# Mutating a nanobody against the adapter protein ClpS 2

The starting design is a 120-residue nanobody that sits against helices and loops of its target, ATP-dependent Clp protease adapter protein ClpS 2.

Target sequence: MSDSPVDLKPKPKVKPKLERPKLYKVMLLNDDYTPREFVTVVLKAVFRMSEDTGRRVMMTAHRFGSAVVVVCERDIAETKAKEATDLGKEAGFPLMFTTEPEE

Starting nanobody: QVQLVESGGGMVQPGGSLRLSCAASGFTFSDYGMSWVRRAPGKGPEWVSTIRSSDGKTSYADSVKGRFTISRDNAKNTLYLQMNSLKPEDTALYYCATFVTIGGEESFHWGQGTQVTVSS

The two are predicted to dock like this:
């Protein structure tokens, strides 16, 4: 007795289940009033940058109008941007950190 | 109308002391943090010191730590900077700054400044 022909159906396509979370940039905006050293203090305190990294980010914002501080998950980015902006307001400066999508 | 008026500057020899005052009006002084900032000839603003409104915590630029003391008197609406062991590098126009919200409108303010000159 012959067996029935084996006809294997194609397996369903496996869709990737992992979607990367949408990432957000925290942006430092330059202004003409906030002292450079204070900006560096905030970058060290909120974003845990080294002195050298904080200075480079601050100088990038000074030269180009803005700088990317960090890229992270939306809620973290918004929390950090608000925390850093509030430190500026508490010190009496118009310091601004904002968020925007990475893409 | 927010006003900030600095005073107490002058000429002093290296190693001397000065006390600066910043008289504030037009806002609820005790609700807002304040900073001292200085501007030397040909340079941009340099942060000196900050006092927070929420907990009174003070902070200082490394160049002035241990020599300068920021304080405030909320009953007199006045900010102070005690400057000791003054150096020629401290020569600058000193001004106070604040960022306030009045009627939902945010605004940044600083005074005209007071000149400090440290020279032998």
């Amino acid at each position: 007795m012959s067996d029935s022909p084996v006809d294997l159906k194609p397996k369903p396509k496996v869709k990737p289940k992992l979607e990367r979370p949408k990432l957000y940039k925290v942006m430092l905006l330059n202004d003409d009033y906030t002292p450079r050293e204070f900006v560096t203090v905030v970058l060290k305190a909120v974003f845990r940058m080294s002195e050298d990294t904080g200075r480079r980010v601050m100088m990038t914002a000074h030269r180009f109008g803005s700088a990317v501080v960090v890229v992270c998950e939306r809620d973290i980015a918004e929390t950090k941007a608000k925390e850093a902006t509030d430190l500026g307001k508490e010190a009496g400066f118009p310091l601004m950190f904002t968020t925007e999508p990475e893409e | 109308q927010v006003q900030l008026v600095e005073s107490g500057g002058g000429m002093v020899q290296p190693g001397g002391s000065l006390r600066l005052s910043c008289a504030a009006s037009g806002f609820t002084f005790s609700d807002y943090g304040m900073s001292w900032v200085r501007r030397a000839p040909g340079k941009g603003p340099e942060w000196v010191s900050t006092i927070r409104s929420s907990d009174g915590k003070t902070s200082y630029a490394d160049s002035v730590k241990g020599r300068f003391t920021i304080s405030r008197d909320n009953a007199k609406n006045t900010l102070y900077l005690q400057m000791n062991s003054l150096k020629p590098e401290d020569t600058a126009l000193y001004y106070c700054a604040t960022f306030v919200t009045i009627g939902g409108e945010e605004s940044f303010h600083w005074g005209q400044g007071t000149q400090v000159t440290v020279s032998s």

Numbering is sequential along each chain and follows no antibody scheme. The nanobody's CDR3 loop lays Phe99 and Phe108 over target Gly92, Phe93 and Pro94, while its Glu106 forms a salt bridge with target Lys89. CDR2 meets target Glu90 and Ala91, and Ser35 of CDR1 hydrogen-bonds to the Ala91 backbone. Framework residues Val37, Trp47 and Trp110 together cover target Tyr33, Pro35, Phe38, Val41 and Phe93.

All structures are computed, and each change in binding comes from a prediction model's assessment of the interface, with nothing measured. Each mutant is built on and compared with the reference, the best design so far, which is initially the starting design.

## Phenylalanine 99 to glycine

What happens when CDR3 position 99 loses its side chain?

Result: Predicted affinity decreases sharply. Phe99 lies against target Lys89, Gly92, Phe93 and Pro94, and with glycine the nanobody cannot be placed reliably. Lost nonpolar surface and a looser loop are both plausible causes.

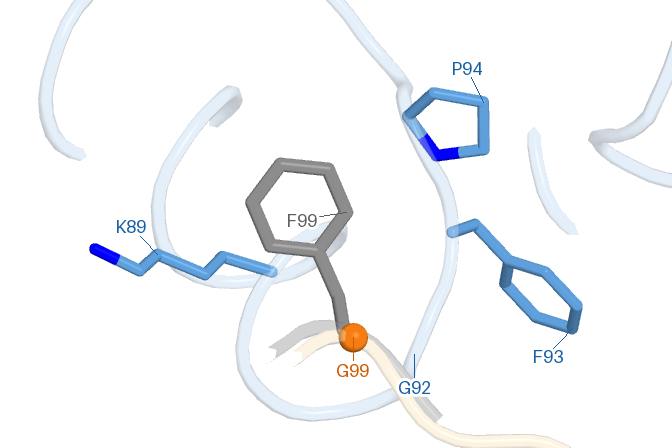
Phenylalanine 99 to glycine, with the old side chain in gray, the new residue in orange and target Lys89, Gly92, Phe93 and Pro94 in blue. Here and below, any dashes link polar atoms that lie close in one sampled model; the text follows the consensus of the predictions, so the two can differ.

## Glycine 33 to tyrosine and phenylalanine 99 to methionine

How does a new ring in CDR1 combine with a flexible chain in CDR3?

Result: This mutant is predicted to bind far worse. In the reference, binder Gly33 only grazes target Glu90 and Gly92, while Phe99 packs broadly. The mutant has no dependable binding geometry, and the effects of its two mutations cannot be separated.

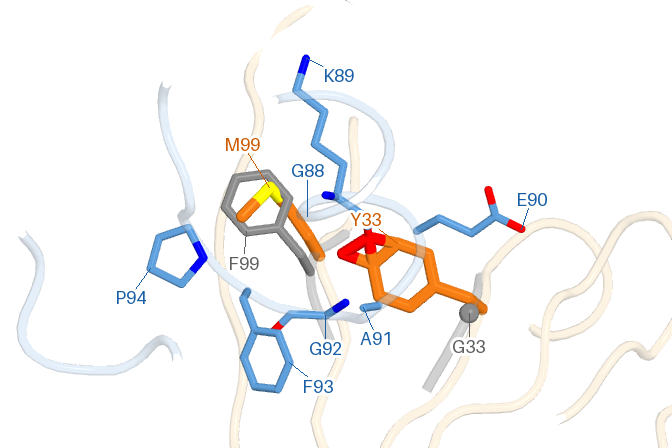
Glycine 33 to tyrosine and phenylalanine 99 to methionine, with target Gly88 through Pro94.

## Threonine 98 to asparagine

Does an amide suit this CDR3 position?

Result: The mutation is predicted to destabilize the complex. Both residues merely brush target Gly92, so the contacts offer no explanation. Threonine branches close to the backbone, which may help shape the loop.

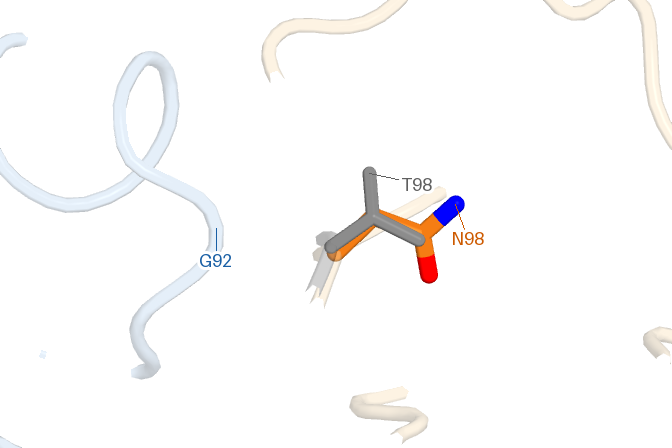
Threonine 98 to asparagine, near target Gly92.

## Arginine 52 to phenylalanine

What comes of trading a positive charge in CDR2 for an aromatic ring?

Result: Predicted affinity increases. Arg52 rests against target Glu90 without forming a salt bridge. Phe52 keeps that contact and adds target Leu87 and Ala91, suggesting that a ring suits the nonpolar surface of this helix. This mutant becomes the reference.

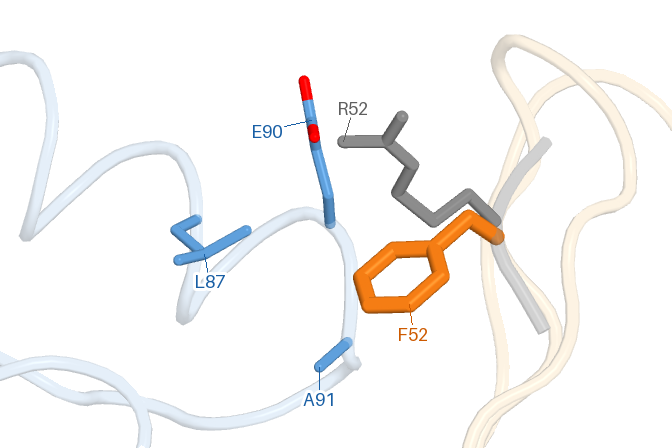
Arginine 52 to phenylalanine, with target Leu87, Glu90 and Ala91.

## Phenylalanine 108 to leucine

How does a smaller hydrophobic side chain fare at this CDR3 position?

Result: The nanobody is predicted to bind much worse. Phe108 spans target Tyr33, Gly92, Phe93 and Pro94, whereas leucine retains only Tyr33 and seems too small to bridge the two target loops. Binder Asp62 also comes near target Glu51, another negative charge.

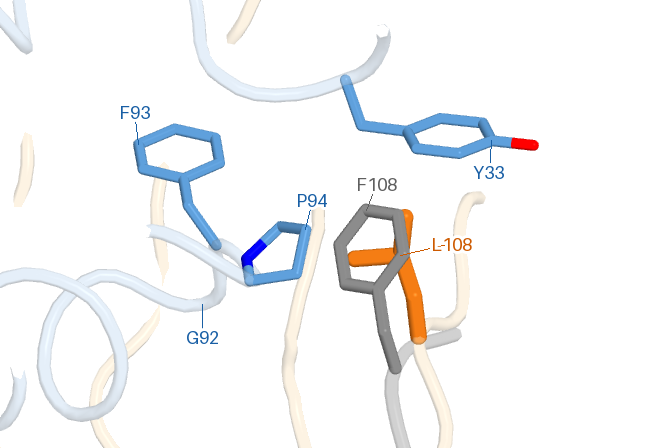
Phenylalanine 108 to leucine, with target Tyr33, Gly92, Phe93 and Pro94.

## Phenylalanine 99 to tyrosine

What does adding a hydroxyl to this ring do?

Result: Predicted affinity is essentially unchanged. Tyrosine covers target Lys89, Gly92, Phe93 and Pro94 just as phenylalanine does, so the shared ring probably supplies the packing. The reference keeps Phe99.

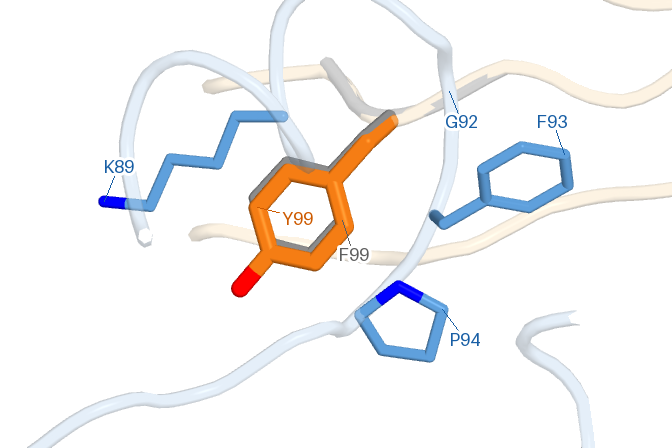
Phenylalanine 99 to tyrosine, with target Lys89, Gly92, Phe93 and Pro94.

## Phenylalanine 99 to leucine and phenylalanine 108 to leucine

What if both CDR3 rings become leucine?

Result: The pair is predicted to destabilize the complex greatly. Leu99 holds target Lys89 and Gly92 but gives up Phe93 and Pro94, while Leu108 holds Tyr33 and Pro94 but gives up Gly92 and Phe93. Binder Phe52 also loses its packing against target Ala91. Since Leu108 alone is already very costly, Leu99's share is unclear.

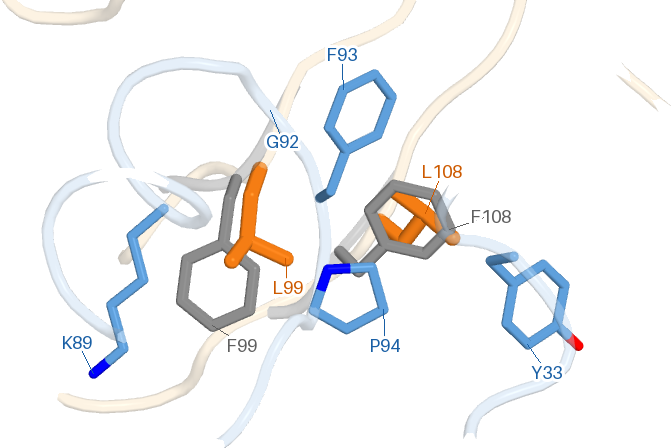
Phenylalanines 99 and 108 to leucine, with target Tyr33, Lys89, Gly92, Phe93 and Pro94.

## Phenylalanine 99 to glutamate

How does the complex respond to a negative charge at position 99?

Result: There is a large decrease in predicted affinity. No trustworthy pose emerges, so new contacts cannot be described. Although target Lys89 is nearby, a carboxylate is probably a poor substitute for the ring over Gly92, Phe93 and Pro94.

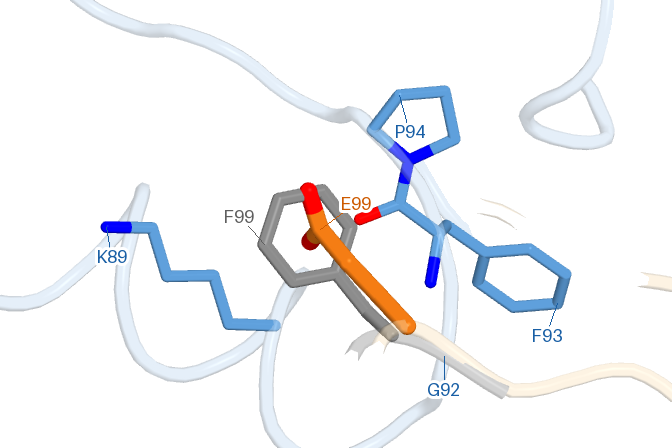
Phenylalanine 99 to glutamate, with target Lys89, Gly92, Phe93 and Pro94.

## Methionine 34 to tryptophan and threonine 50 to valine

What follows from enlarging a CDR1 residue while replacing a CDR2 hydroxyl with a methyl?

Result: The mutant is predicted to bind far worse. Position 34 still skims target Glu90 and Ala91, and position 50 still rests on Ala91. Binder Ser54 gains a hydrogen bond to target Glu90, and binder Asp62 moves away from the like charge of target Glu37. These contacts do not explain the loss, and either mutation could be responsible.

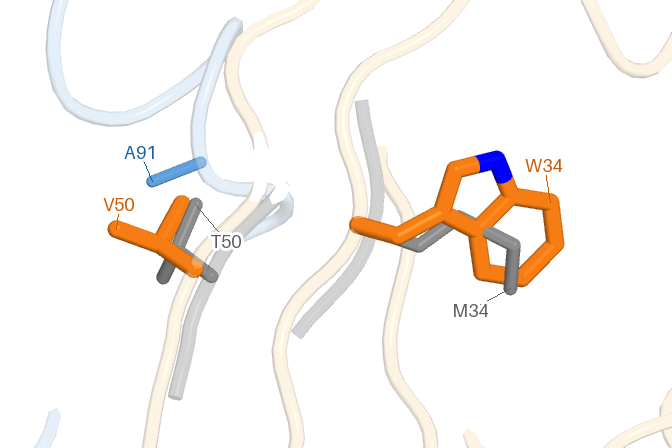
Methionine 34 to tryptophan and threonine 50 to valine, with target Ala91.

## Threonine 98 to valine

Does it matter if position 98 keeps its shape but turns nonpolar?

Result: Valine is predicted to stabilize the complex. Like threonine, it scarcely reaches target Gly92, and binder Phe99 even loses its packing against target Phe93, so the contacts leave the gain unexplained. A branched, nonpolar residue may support CDR3 from within. Val98 joins Phe52 in the reference.

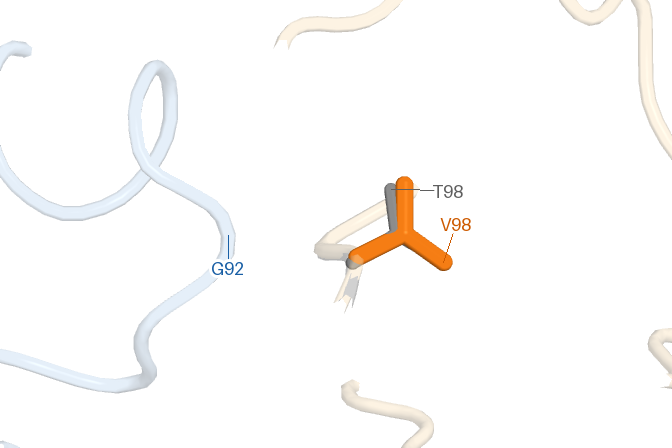
Threonine 98 to valine, near target Gly92.

## Glutamate 106 to aspartate

What is the effect of shortening this acidic CDR3 side chain?

Result: The mutant is predicted to bind about as well as the reference. The salt bridge to target Lys89 survives, suggesting that either length serves, and binder Phe99 regains target Phe93. The reference stays as it is.

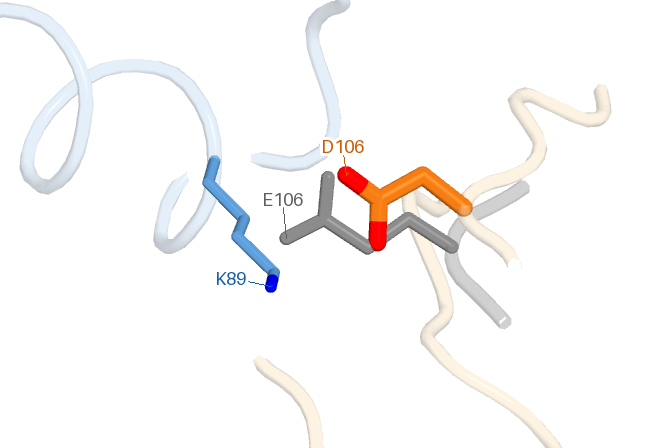
Glutamate 106 to aspartate, with target Lys89.

## Alanine 97 to threonine and glutamate 106 to aspartate

What if the shorter acid comes with a hydroxyl at the base of CDR3?

Result: Predicted affinity increases. Ala97 makes only glancing contact with target Ala91, Gly92 and Phe93, but Thr97 hydrogen-bonds to the Gly92 backbone. Asp106 keeps the salt bridge to target Lys89, and Phe99 again reaches target Phe93. Because Asp106 alone is neutral, the gain probably comes from Thr97. Both mutations enter the reference.

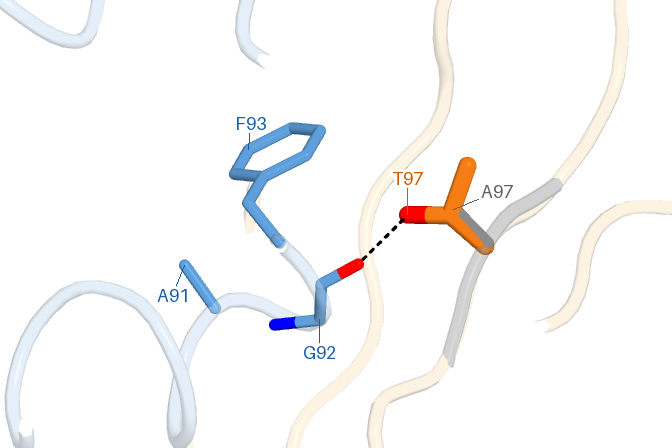
Alanine 97 to threonine, with target Ala91, Gly92 and Phe93.

## Phenylalanine 99 to glutamate, beside Thr97 and Val98

How does glutamate fare now that its neighbours have changed?

Result: It is predicted to bind worse. This time Glu99 lies against target Lys89, Gly92, Phe93 and Pro94, as the ring does. Binder Thr97 adds packing against target Phe93, and binder Thr101 hydrogen-bonds to target Lys89. The revised loop may cushion the mutation, but placing a charge on largely nonpolar surface probably remains costly.

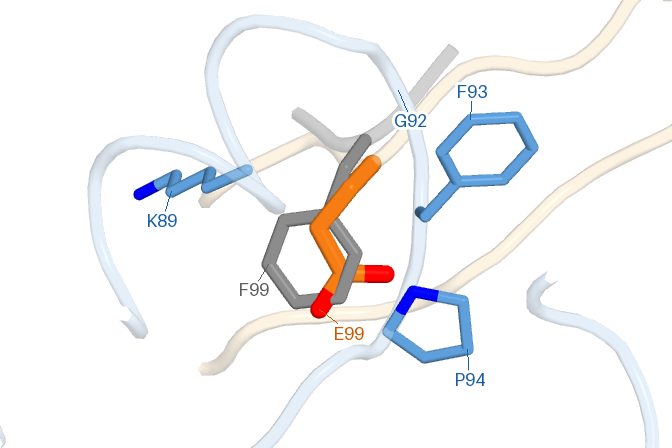
Phenylalanine 99 to glutamate, beside target Lys89, Gly92, Phe93 and Pro94.

## Phenylalanine 108 to aspartate

What happens when a short acid takes the place of this ring?

Result: Predicted affinity decreases steeply. Phe108 links target Tyr33 with Gly92, Phe93 and Pro94, and with aspartate no reliable arrangement of the complex is found. A small, charged group presumably cannot fill that hydrophobic space.

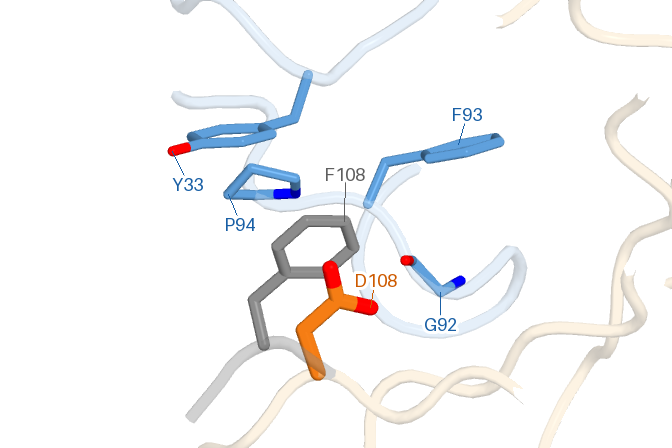
Phenylalanine 108 to aspartate, with target Tyr33, Gly92, Phe93 and Pro94.

## Threonine 50 to methionine

How does a longer side chain fit at this CDR2 position?

Result: Methionine is predicted to destabilize the complex severely. It extends beyond threonine's partner, target Ala91, to Phe38 and Glu90, and binder Thr97 picks up target Phe93. However, target Glu37 loses both its packing with binder Trp47 and its hydrogen bond with the backbone of binder Asp62. The extra bulk may push the neighbouring framework away.

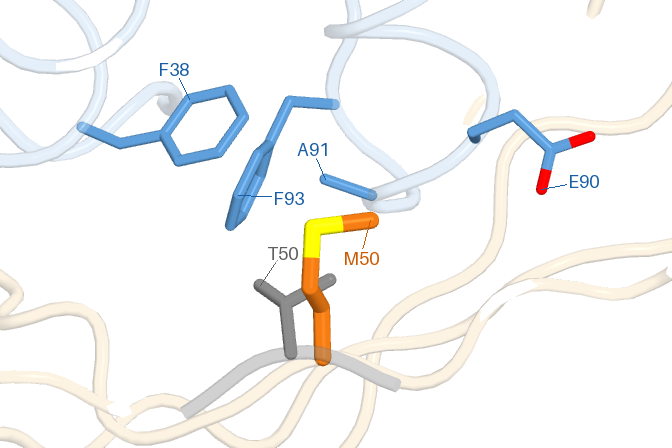
Threonine 50 to methionine, with target Phe38, Glu90, Ala91 and Phe93.

## Phenylalanine 99 to leucine

What does leucine do here when Phe108 stays in place?

Result: Predicted affinity holds about steady. Leu99 retains target Lys89, Gly92 and Pro94 but loses Phe93, which binder Thr97 now packs against. In this setting, a sizeable hydrophobic side chain appears sufficient without a ring. The reference keeps Phe99.

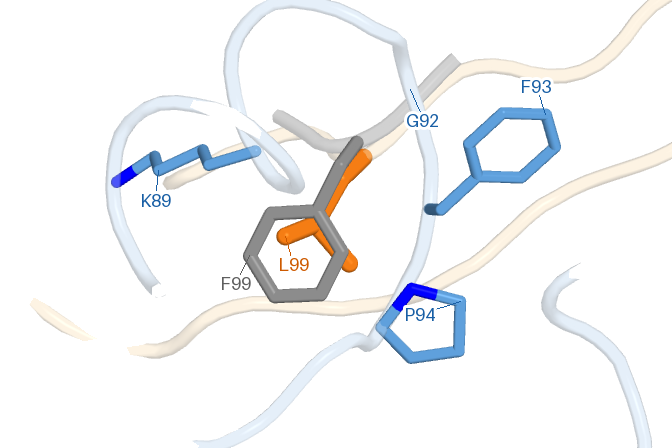
Phenylalanine 99 to leucine, with target Lys89, Gly92, Phe93 and Pro94.

## Valine 98 to asparagine

How does the amide compare with valine?

Result: Asparagine decreases predicted affinity. Contact with target Gly92 is marginal for both and does not account for the difference. The order of valine, then threonine, then asparagine suggests that the loop itself prefers a nonpolar side chain branched near the backbone.

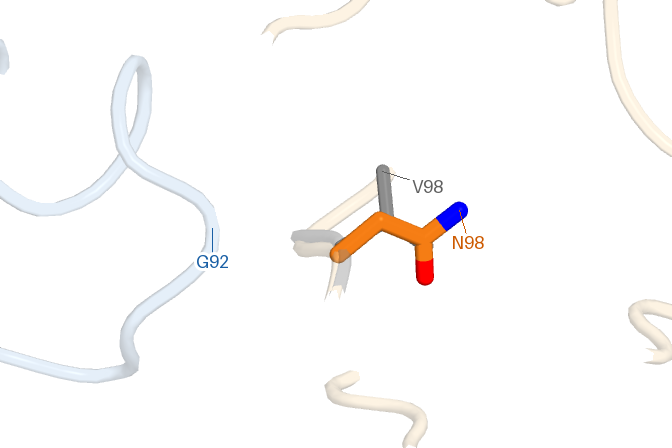
Valine 98 to asparagine, near target Gly92.

## The final design

The best design carries arginine 52 to phenylalanine, alanine 97 to threonine, threonine 98 to valine and glutamate 106 to aspartate. It is predicted to bind far better than the starting design, and its interface is modelled with confidence.

Final nanobody: QVQLVESGGGMVQPGGSLRLSCAASGFTFSDYGMSWVRRAPGKGPEWVSTIFSSDGKTSYADSVKGRFTISRDNAKNTLYLQMNSLKPEDTALYYCTVFVTIGGEDSFHWGQGTQVTVSS

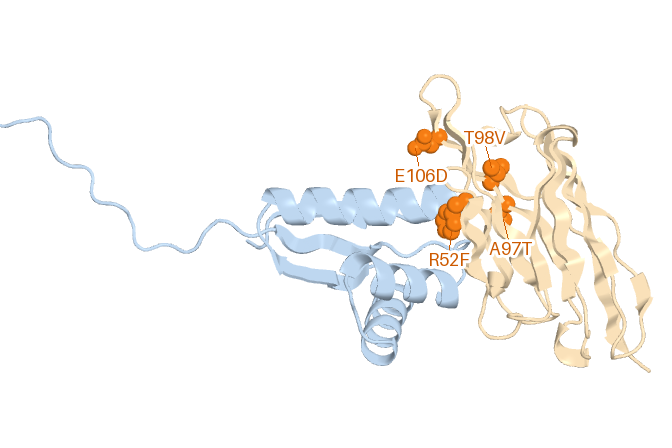
The whole final complex, with the target in pale blue, the binder in pale orange and the side chains that differ from the start as orange spheres.

## What does this target want from a binder?

The predictions favor hydrophobic cover over target Gly92, Phe93 and Pro94. Binder position 108 does best with phenylalanine, which also reaches target Tyr33. Position 99 is more permissive, accepting phenylalanine, tyrosine or, in the final loop, leucine. Framework Val37, Pro45, Trp47 and Trp110 extend the nonpolar contact, though none is varied here.

Around that core, they favor phenylalanine at 52 against target Leu87 and Ala91, threonine at 97 to bond with the target's Gly92 backbone, valine at 98, and either acid at 106 opposite target Lys89.

They disfavor glycine or glutamate at 99, leucine or aspartate at 108, asparagine at 98, and the pairs Tyr33 with Met99 and Trp34 with Val50 in the binder. Position 50 is best left as threonine, since methionine touches more of the target yet is predicted to bind far worse.